The starting design was a 69-residue minibinder directed at a bacterial DUF4265 domain-containing protein. All structures and binding effects described here were computed estimates, and none was measured.

Target sequence: MQPPKGFRLMGQTVKVYFRLVQDEDGYPPVAVESVWAQPTTRASEFVLDNLPFFAREATLGDTVLVREEDGHLWFEQVVHRSRNSLVRVVFFDRACVERVNNQLVALGCSTEYIKAHNLLAASIPENVNLRDVQDYLQAEASEGAIDYEEPILRQ

Starting binder sequence: MILYWDDFDELNLTPEEKKEAEAIFDEAYFEYLEAKKQGKVDSFGQYLYQNREGLKEKFSPEVLKKLLQ

In silico complex, binder last:
């Protein structure tokens, strides 16, 4: 019996799927998002291993409970929160993307970028001062190049 | 800049180009797992950043052009 496509890709690594609630303006621009995850000793619990761009319920390092439906592992709830915070940056001027990405990395964040939506997700680990990241992002936002949100704060 | 793409439909890729891009990013994730095991990186985002030039070389020129526009 072959496992679903995600299960075949190198053992027990999976994708966890999030159902997204789109508002009246159609945001987020997709109804579903997937995130890589690693197994735990509990069969229905996985540790998220990359950054969600749209989901607001969980982030990198969180242990999540899933439920299988139609060949996908769907997010149900967070069972253990990591100490990572999540921020997201939308760019109004694409020329700023590399500068902002490099500064967030220099501050100690992990970043992932999706070009189609000009959107950067950043994880802020507990050993990085949240205030320093917030001060930097506020300075860039006041210059008009970006806007940002903080869906998950763990400090 | 390395882009993590999970919305390839917005980039007007053909089905073959989309399959190429998805395979390259899936392979990158498993390469990241090996690099993390070796202590070279702590996260997928860090891996993508450190290896962004090498990842660009894996795409066909047409797909890379669409990803980087």
């Amino acid at each position: 019996m072959q496992p679903p496509k995600g299960f075949r890709l190198m053992g027990q690594t999976v994708k966890v799927y999030f159902r997204l609630v789109q508002d009246e303006d159609g945001y987020p621009p997709v109804a579903v998002e997937s995130v890589w995850a690693q197994p735990t000793t509990r069969a229905s619990e996985f540790v998220l291993d990359n950054l969600p761009f749209f989901a607001r319920e969980a982030t990198l390092g969180d242990t999540v409970l899933v439920r299988e439906e139609d060949g996908h592992l769907w997010f149900e709830q967070v069972v253990h929160r990591s100490r990572n915070s999540l921020v997201r940056v939308v760019f109004f001027d694409r020329a700023c993307v590399e500068r902002v990405n490099n500064q967030l990395v220099a501050l100690g964040c992990s970043t992932e970028y999706i070009k189609a939506h000009n959107l950067l997700a950043a994880s802020i680990p507990e050993n990085v001062n949240l205030r320093d990241v917030q001060d930097y992002l506020q300075a860039e936002a006041s210059e008009g190049a970006i806007d940002y949100e903080e869906p998950i704060l763990r400090q | 800049m390395i882009l993590y793409w999970d919305d390839f439909d917005e980039l007007n890729l053909t089905p073959e180009e989309k399959k190429e891009a998805e395979a390259i990013f899936d392979e990158a994730y498993f390469e990241y797992l090996e690099a993390k095991k070796q202590g070279k990186v702590d996260s997928f985002g860090q891996y993508l950043y450190q290896n962004r030039e090498g990842l660009k070389e894996k795409f066909s020129p047409e797909v890379l052009k669409k990803l980087l526009q």

The binder's N-terminal loop lay along a target strand, with Tyr4 hydrogen bonding backbone to backbone with target Tyr113. On the binder's first helix, Tyr29 and Phe30 rested against target Thr13 and Trp36, while Asp26 formed a salt bridge with target Lys15. The second helix reached target Asn50 and Asn102, and the C-terminal backbone met target Arg94 and Lys115.

Each step was compared with the baseline, the best design up to that point. Residues belong to the binder unless marked as the target's.

## Step 1

Leu3→Ile/Tyr4→Glu/Lys66→Glu was flagged for a large predicted loss of affinity. The variant could not be placed reliably on the target. Leu3 and the backbone of Lys66, in the third helix, had both contacted target Lys115. Tyr4 had hydrogen bonded to target Trp36 and packed against target Phe53. Replacing its ring with a carboxylate was a plausible cause, although the three edits were not separated.

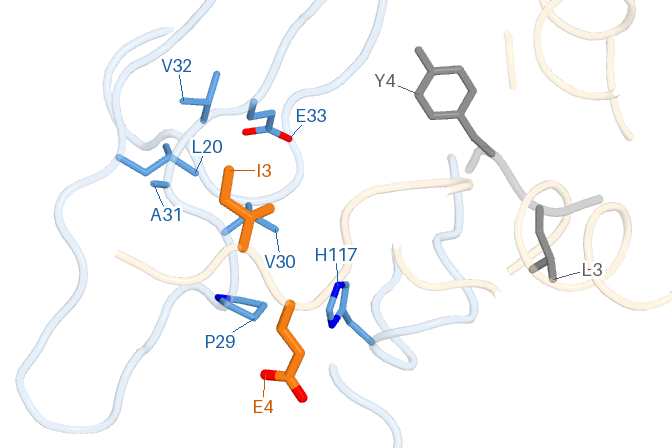
Tyr4→Glu and Leu3→Ile overlaid on the earlier pose near target Val32, Glu33 and His117, with old side chains gray, new ones orange and target residues blue. Throughout, dashed lines are the polar contacts of just the one model drawn; some don't hold up in repeat predictions, and the text doesn't count them.

## Step 2

The Ser43→Glu/Phe44→Tyr variant was predicted to bind more strongly than the baseline. Glu43, just before the second helix, kept serine's hydrogen bond to target Ser110 and added packing against that residue and target Leu60. Tyr44 lay against target Asn50, as phenylalanine had. The longer reach of glutamate or the more polar ring may have helped, and both edits were carried forward.

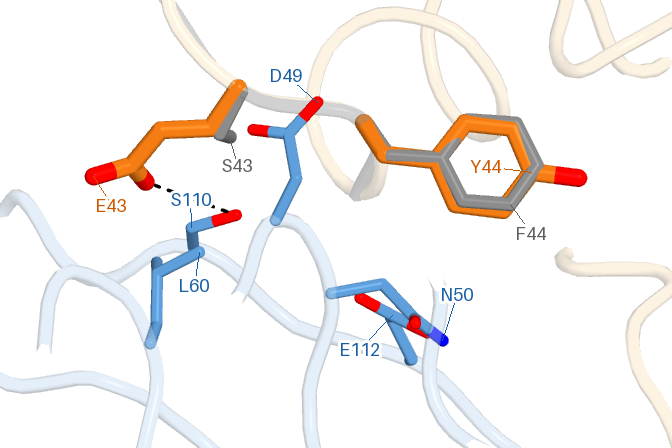
Phe44→Tyr and Ser43→Glu with target Asn50, Leu60 and Ser110.

## Step 3

In the computed comparison, Ile2→Lys/Gln46→Glu weakened binding sharply. No dependable binding arrangement emerged. Ile2, in the N-terminal loop, had packed against target Asn101 and Tyr113, while Gln46, in the second helix, had only grazed target Ser110. Both edits introduced charge, but the contacts did not reveal which mattered.

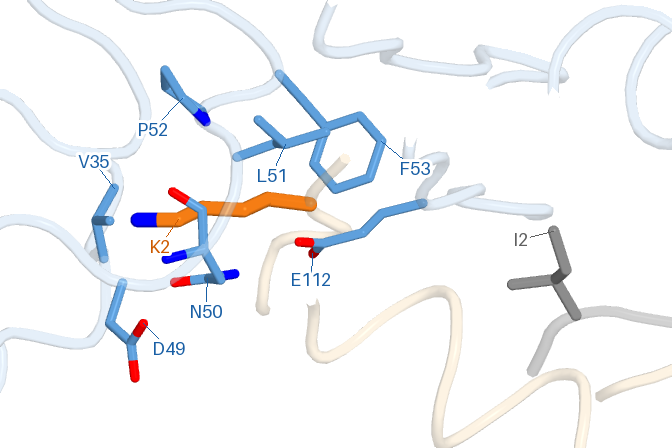
Ile2→Lys overlaid on the earlier pose near target Asn50, Phe53 and Glu112.

## Step 4

Ile2→Lys/Leu3→Phe/Leu11→Glu improved predicted binding. The binder shifted, and Lys2 now formed a salt bridge with target Glu33, hydrogen bonded to the backbone of target Ser34, and packed against target Phe53 and Ile114. Lysine suited this site, offering a hydrocarbon stem for the nonpolar residues and a charged tip for the acid.

Phe3 made only glancing contact, and Glu11 gave up leucine's contact with target Ala116. Trp5 moved from target Ile114 to target Val97 and Asn101. Since Lys2 had also been present in step 3, its value apparently depended on the accompanying edits. All three entered the baseline.

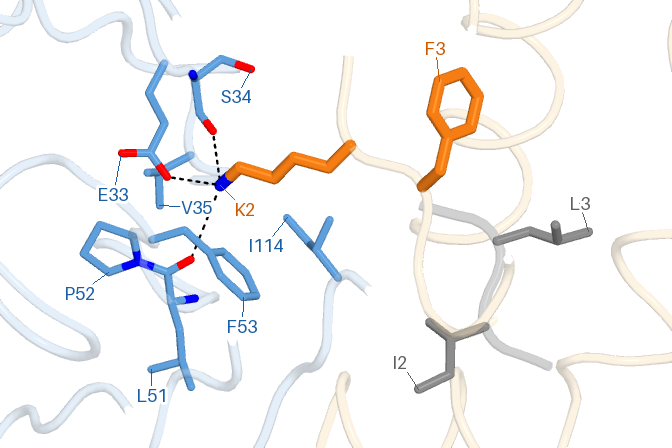
Ile2→Lys and Leu3→Phe with target Glu33, Ser34, Phe53 and Ile114, the old binder overlaid on the new pose.

## Step 5

With Lys2→Ile/Phe3→Gly/Trp5→Leu, the modelled interface was much worse than the baseline's. The binder moved, Ile2 kept none of lysine's contacts, and Gly3 only brushed target Tyr113. Leu5 touched target Ile114 but lacked tryptophan's packing against target Val97, Asn101 and Tyr113 and its backbone pairing with the last. New contacts from Tyr32 and Lys36 to target Asp49 apparently could not make up for the loosened loop.

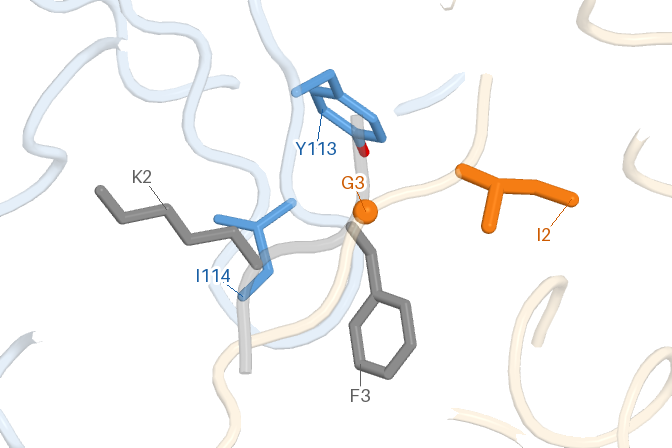
Lys2→Ile and Phe3→Gly with target Tyr113 and Ile114, the old binder overlaid on the new pose.

## Step 6

Phe3→Gly/Tyr32→Arg/Glu43→Arg raised the prospect of a large drop in predicted affinity. The variant found no convincing position. Phe3 and Tyr32, the latter on the first helix, had touched the target only lightly, whereas Glu43 had hydrogen bonded to target Ser110. Reversing that charge could have been costly, as could the added flexibility of glycine in the loop.

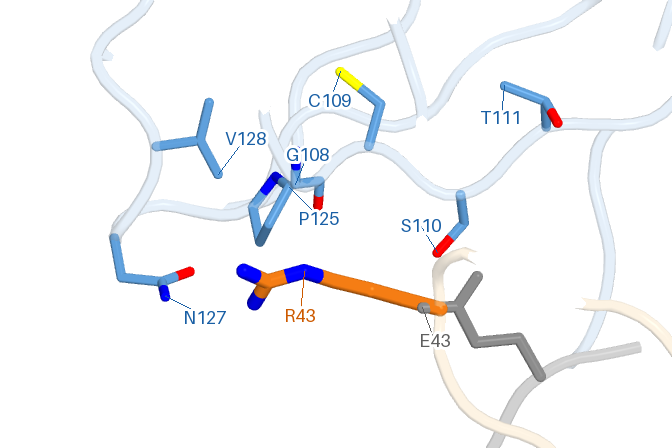
Glu43→Arg overlaid on the earlier pose near target Cys109, Ser110 and Thr111.

## Step 7

The Asp7→Asn/Phe30→Leu/Arg52→Tyr variant was expected to be a far weaker binder than the baseline. Neutral Asn7 lost aspartate's salt bridge with target Arg94, and Leu30 no longer reached target Thr13 and Trp36. Tyr52, in the second helix, lost a faint contact with target Glu98. The pose also shifted, pulling Lys2 from target Glu33, so the damage extended beyond the edited sites.

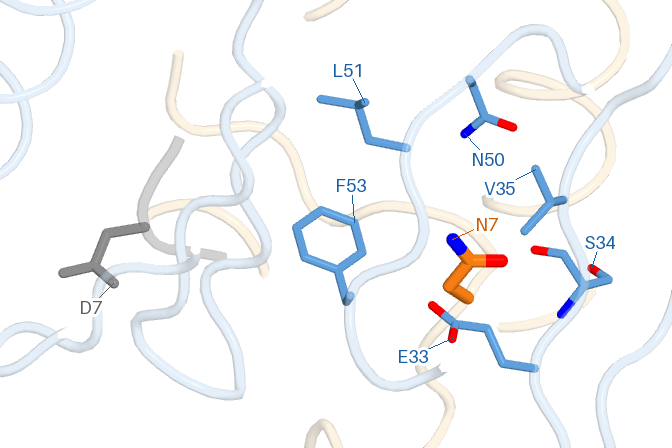
Asp7→Asn with target Glu33, Ser34 and Phe53, the old binder overlaid on the new pose.

## Step 8

Asp6→Gly/Glu43→Ser/Gln46→Glu/Leu67→Glu was predicted to strengthen binding. The edited residues themselves explained little. Gly6 skimmed target Lys115 and Ala116 as aspartate had, Ser43 gave up the hydrogen bond to target Ser110, Glu46 just reached target Thr111, and position 67 stayed clear of the target.

The new contacts appeared on the first helix, where Tyr32 hydrogen bonded to target Asp49 and Leu33 packed against target Gln38. The benefit may therefore have been indirect. All four edits were kept, which showed that Glu43 was dispensable in this setting.

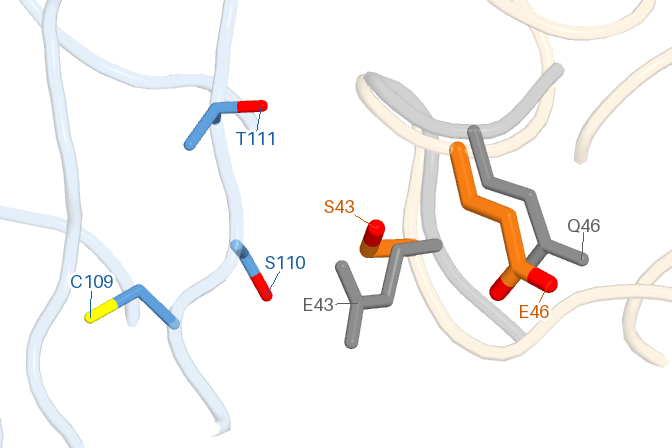
Glu43→Ser and Gln46→Glu with target Cys109, Ser110 and Thr111.

## Step 9

The computed effect of Trp5→Leu/Tyr49→Met was to reduce binding. As in step 5, leucine failed to reproduce tryptophan's packing and backbone pairing. Met49, in the second helix, had no hydroxyl to continue tyrosine's hydrogen bond to target Glu98. The salt bridges from Asp7 to target Arg94 and from Arg52 to target Glu98 also disappeared, probably outweighing new contacts made by Lys36 and Leu68.

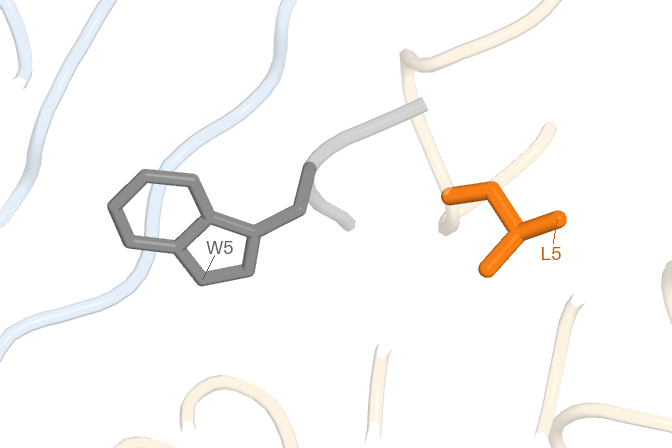
Trp5→Leu with the old binder overlaid on the new pose and no target residue near enough to draw.

## Step 10

The predicted interface for Lys2→Ile/Tyr32→Glu/Tyr44→Glu fell far below that of the baseline. No reliable complex was obtained. Isoleucine could not supply lysine's charge for target Glu33. The two tyrosines had contacted target Asp49 and Asn50, and placing glutamates beside that acidic loop may have added repulsion to the loss of both rings.

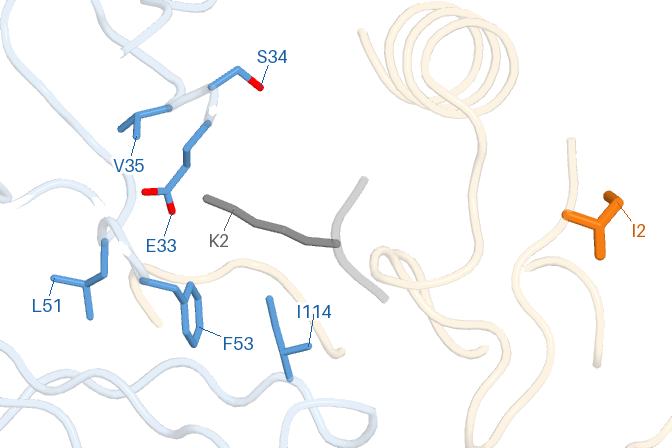
Lys2→Ile overlaid on the earlier pose near target Glu33, Phe53 and Ile114.

## Step 11

Phe3→Tyr/Tyr29→Arg/Phe30→Met/Tyr44→Arg was flagged for a severe loss of predicted affinity. The binder's placement became uncertain. The edit to lightly engaged Phe3 was conservative, but the others removed three interface rings. Tyr29 and Phe30 had covered target Thr13 and Trp36, and Tyr44 had met target Asn50. Flexible side chains probably replaced these flat surfaces poorly, even with arginine available to pair with target Asp49.

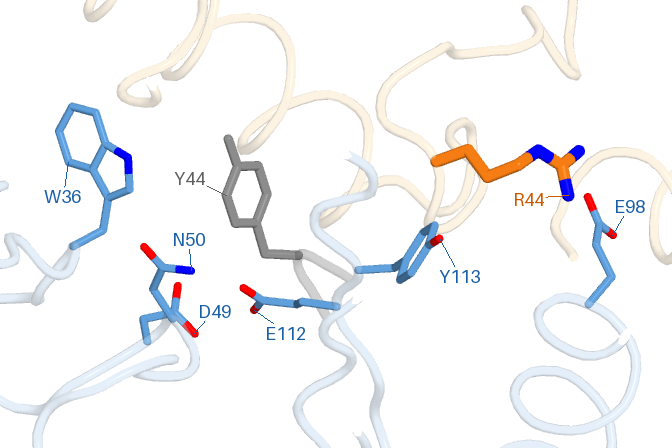
Tyr44→Arg overlaid on the earlier pose near target Trp36, Asp49 and Asn50.

## Step 12

The Lys2→Arg/Asp26→Phe/Leu33→Ile variant was modelled as a much weaker binder. It had no trustworthy pose. Arg2 preserved the positive charge but with a bulkier tip, Phe26 could not form aspartate's salt bridge with target Lys15, and Ile33 changed the shape of the side chain facing target Gln38. The missing bridge was one likely contributor, so arginine could not be judged on its own.

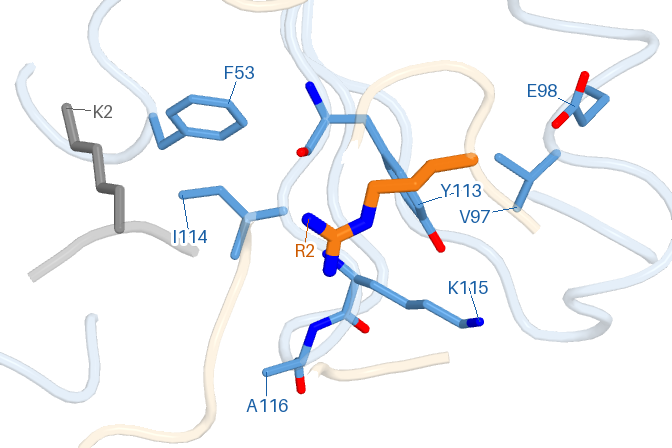
Lys2→Arg overlaid on the earlier pose near target Phe53, Tyr113 and Ile114.

## Step 13

In the calculations, Phe8→Met/Tyr44→Phe weakened binding. Phe44 still packed against target Asn50, and Met8, in the N-terminal loop, lost only a marginal contact with target Ala116. Elsewhere, Asp7 left target Arg94 and Lys115, and Leu33 left target Gln38. Phe8 may have helped position its neighbor Asp7, although a role for the Tyr44 hydroxyl could not be excluded.

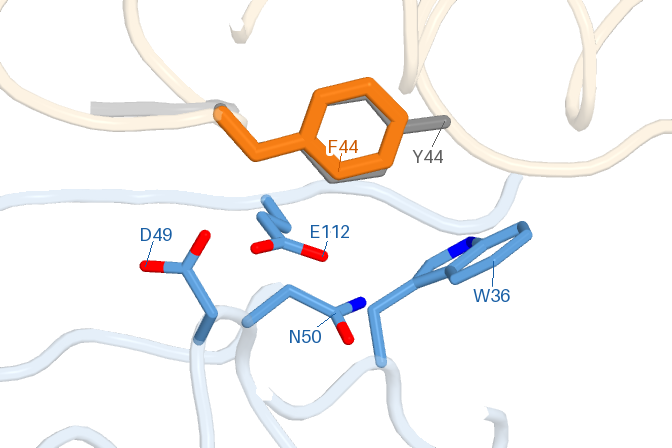
Tyr44→Phe with target Trp36, Asp49, Asn50 and Glu112.

## Step 14

Phe8→Asp/Tyr29→Phe/Phe30→Tyr/Tyr32→Leu greatly reduced predicted binding. The model could not settle on a pose. Tyr29 had hydrogen bonded to target Gln38 and Asp49, and Tyr32 to the same aspartate, and neither replacement carried a hydroxyl. Tyr30 added one where phenylalanine had packed against target Trp36, while Asp8 put a charge in place of a ring. Aromatic character alone at positions 29 and 30 did not preserve the interface.

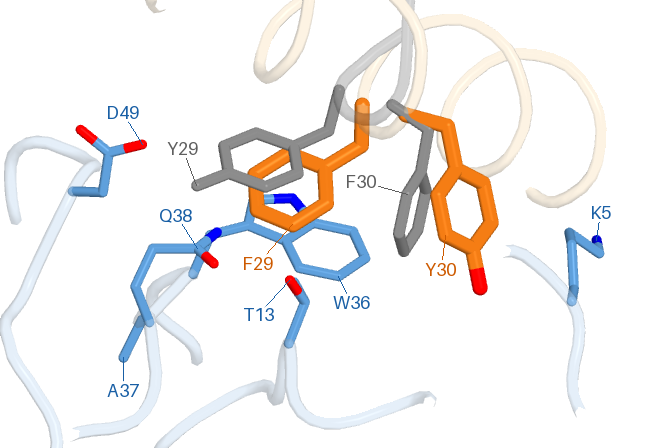
Tyr29→Phe and Phe30→Tyr overlaid on the earlier pose near target Thr13, Trp36, Gln38 and Asp49.

## Step 15

For Phe8→Glu/Asp26→Ser, the interface was expected to be far poorer than the baseline's. Ser26 still touched target Trp36 but lacked the charge to pair with target Lys15. Glu8 made no lasting contact, and the bridge from Asp7 to target Arg94 vanished, as it had with Met8. This again suggested a supporting role for Phe8, though the two edits could not be weighed separately.

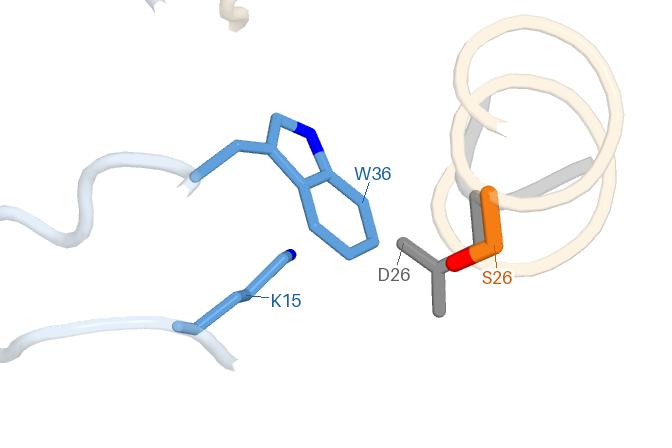
Asp26→Ser with target Lys15 and Trp36.

## Step 16

Lys2→Phe/Phe3→His/Tyr32→Gln drew a flag for a steep fall in predicted affinity. In a shifted pose, Phe2 abandoned target Glu33 for target Val97, Glu98 and Asn101. His3 only grazed target Tyr113, and Gln32 lost the hydrogen bond to target Asp49. Tyr4 also parted from target Asn50 and Phe53. The new packing at position 2 seemed a poor substitute for the interactions that had held the loop in place.

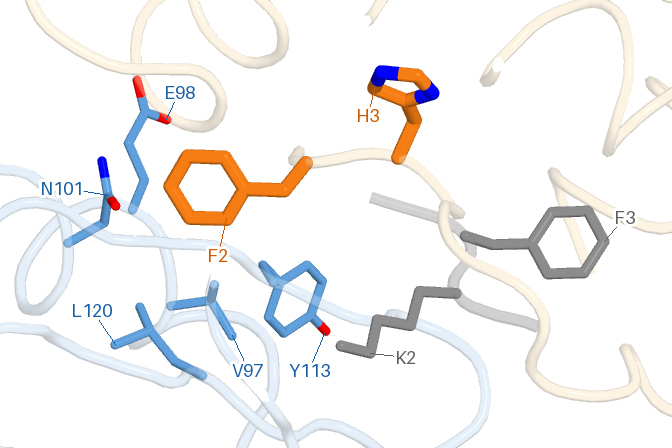
Lys2→Phe and Phe3→His with target Val97, Glu98, Asn101 and Tyr113, the old binder overlaid on the new pose.

## Step 17

The Lys36→Leu/Glu46→Arg variant was predicted to bind far more weakly than the baseline. Leu36, on the first helix, lost a slight contact with target Asp49, and Arg46 merely brushed target Val105, Ser110 and Thr111. These local changes seemed too small to explain the result. Farther away, Tyr32 released target Asp49, and Asp7 exchanged its salt bridge with target Arg94 for one with target Lys115.

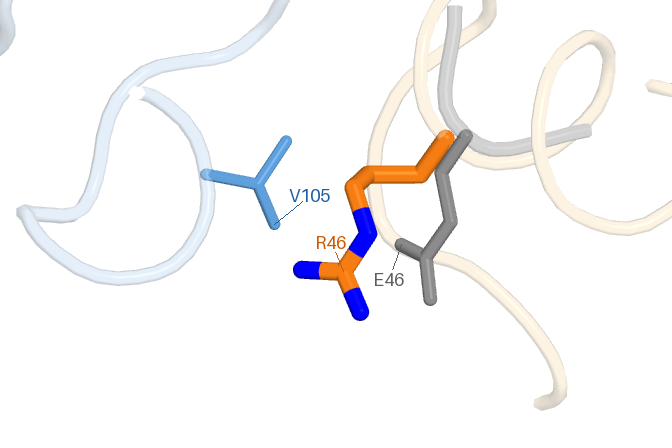
Glu46→Arg with target Val105.

## What the target favored

The best design overall came from step 8 and was predicted to bind far better than the start, with a confidently modelled interface. It carried Ile2→Lys/Leu3→Phe/Asp6→Gly/Leu11→Glu/Phe44→Tyr/Gln46→Glu/Leu67→Glu, with position 43 restored to serine.

Final binder sequence: MKFYWGDFDEENLTPEEKKEAEAIFDEAYFEYLEAKKQGKVDSYGEYLYQNREGLKEKFSPEVLKKELQ

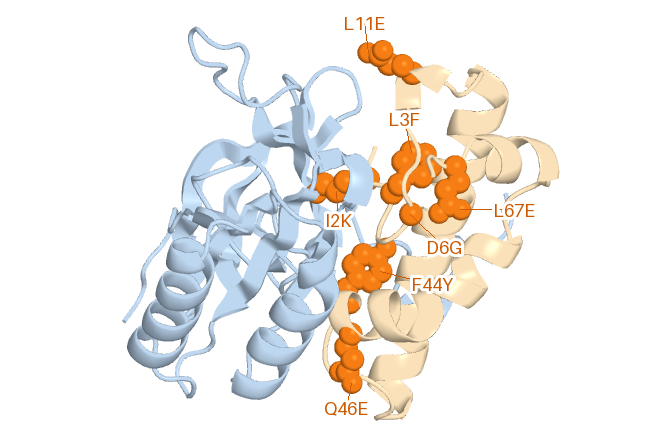
The final complex, with the target pale blue, the binder pale orange and side chains that differ from the start as orange spheres.

Because edits always came in groups, the preferences at single positions remained inferences. In the N-terminal loop, the predictions favored lysine at position 2 for target Glu33 and an acid at position 7 for target Arg94. Between them, large rings suited the surface: Tyr4 against target Phe53 and Ile114, and Trp5 against target Val97, Asn101 and Tyr113.

On the first helix, they favored acids at positions 22 and 26 for target Lys15, and Tyr29 and Phe30 over target Thr13 and Trp36. Tyrosines at 29 and 32 supplied hydrogen bonds to target Asp49, and Leu33 packed against target Gln38. On the second helix, Tyr44 met target Asn50, while the hydroxyl of Tyr49 and the positive charge of Arg52 suited target Glu98.

The predictions argued against replacing interface rings with smaller or charged side chains, removing the charges at positions 2, 7 and 26, or placing acids beside target Asp49. Even lightly engaged residues called for care, since every variant that replaced Phe8, or the Phe3 of the later baselines, was predicted to bind less well.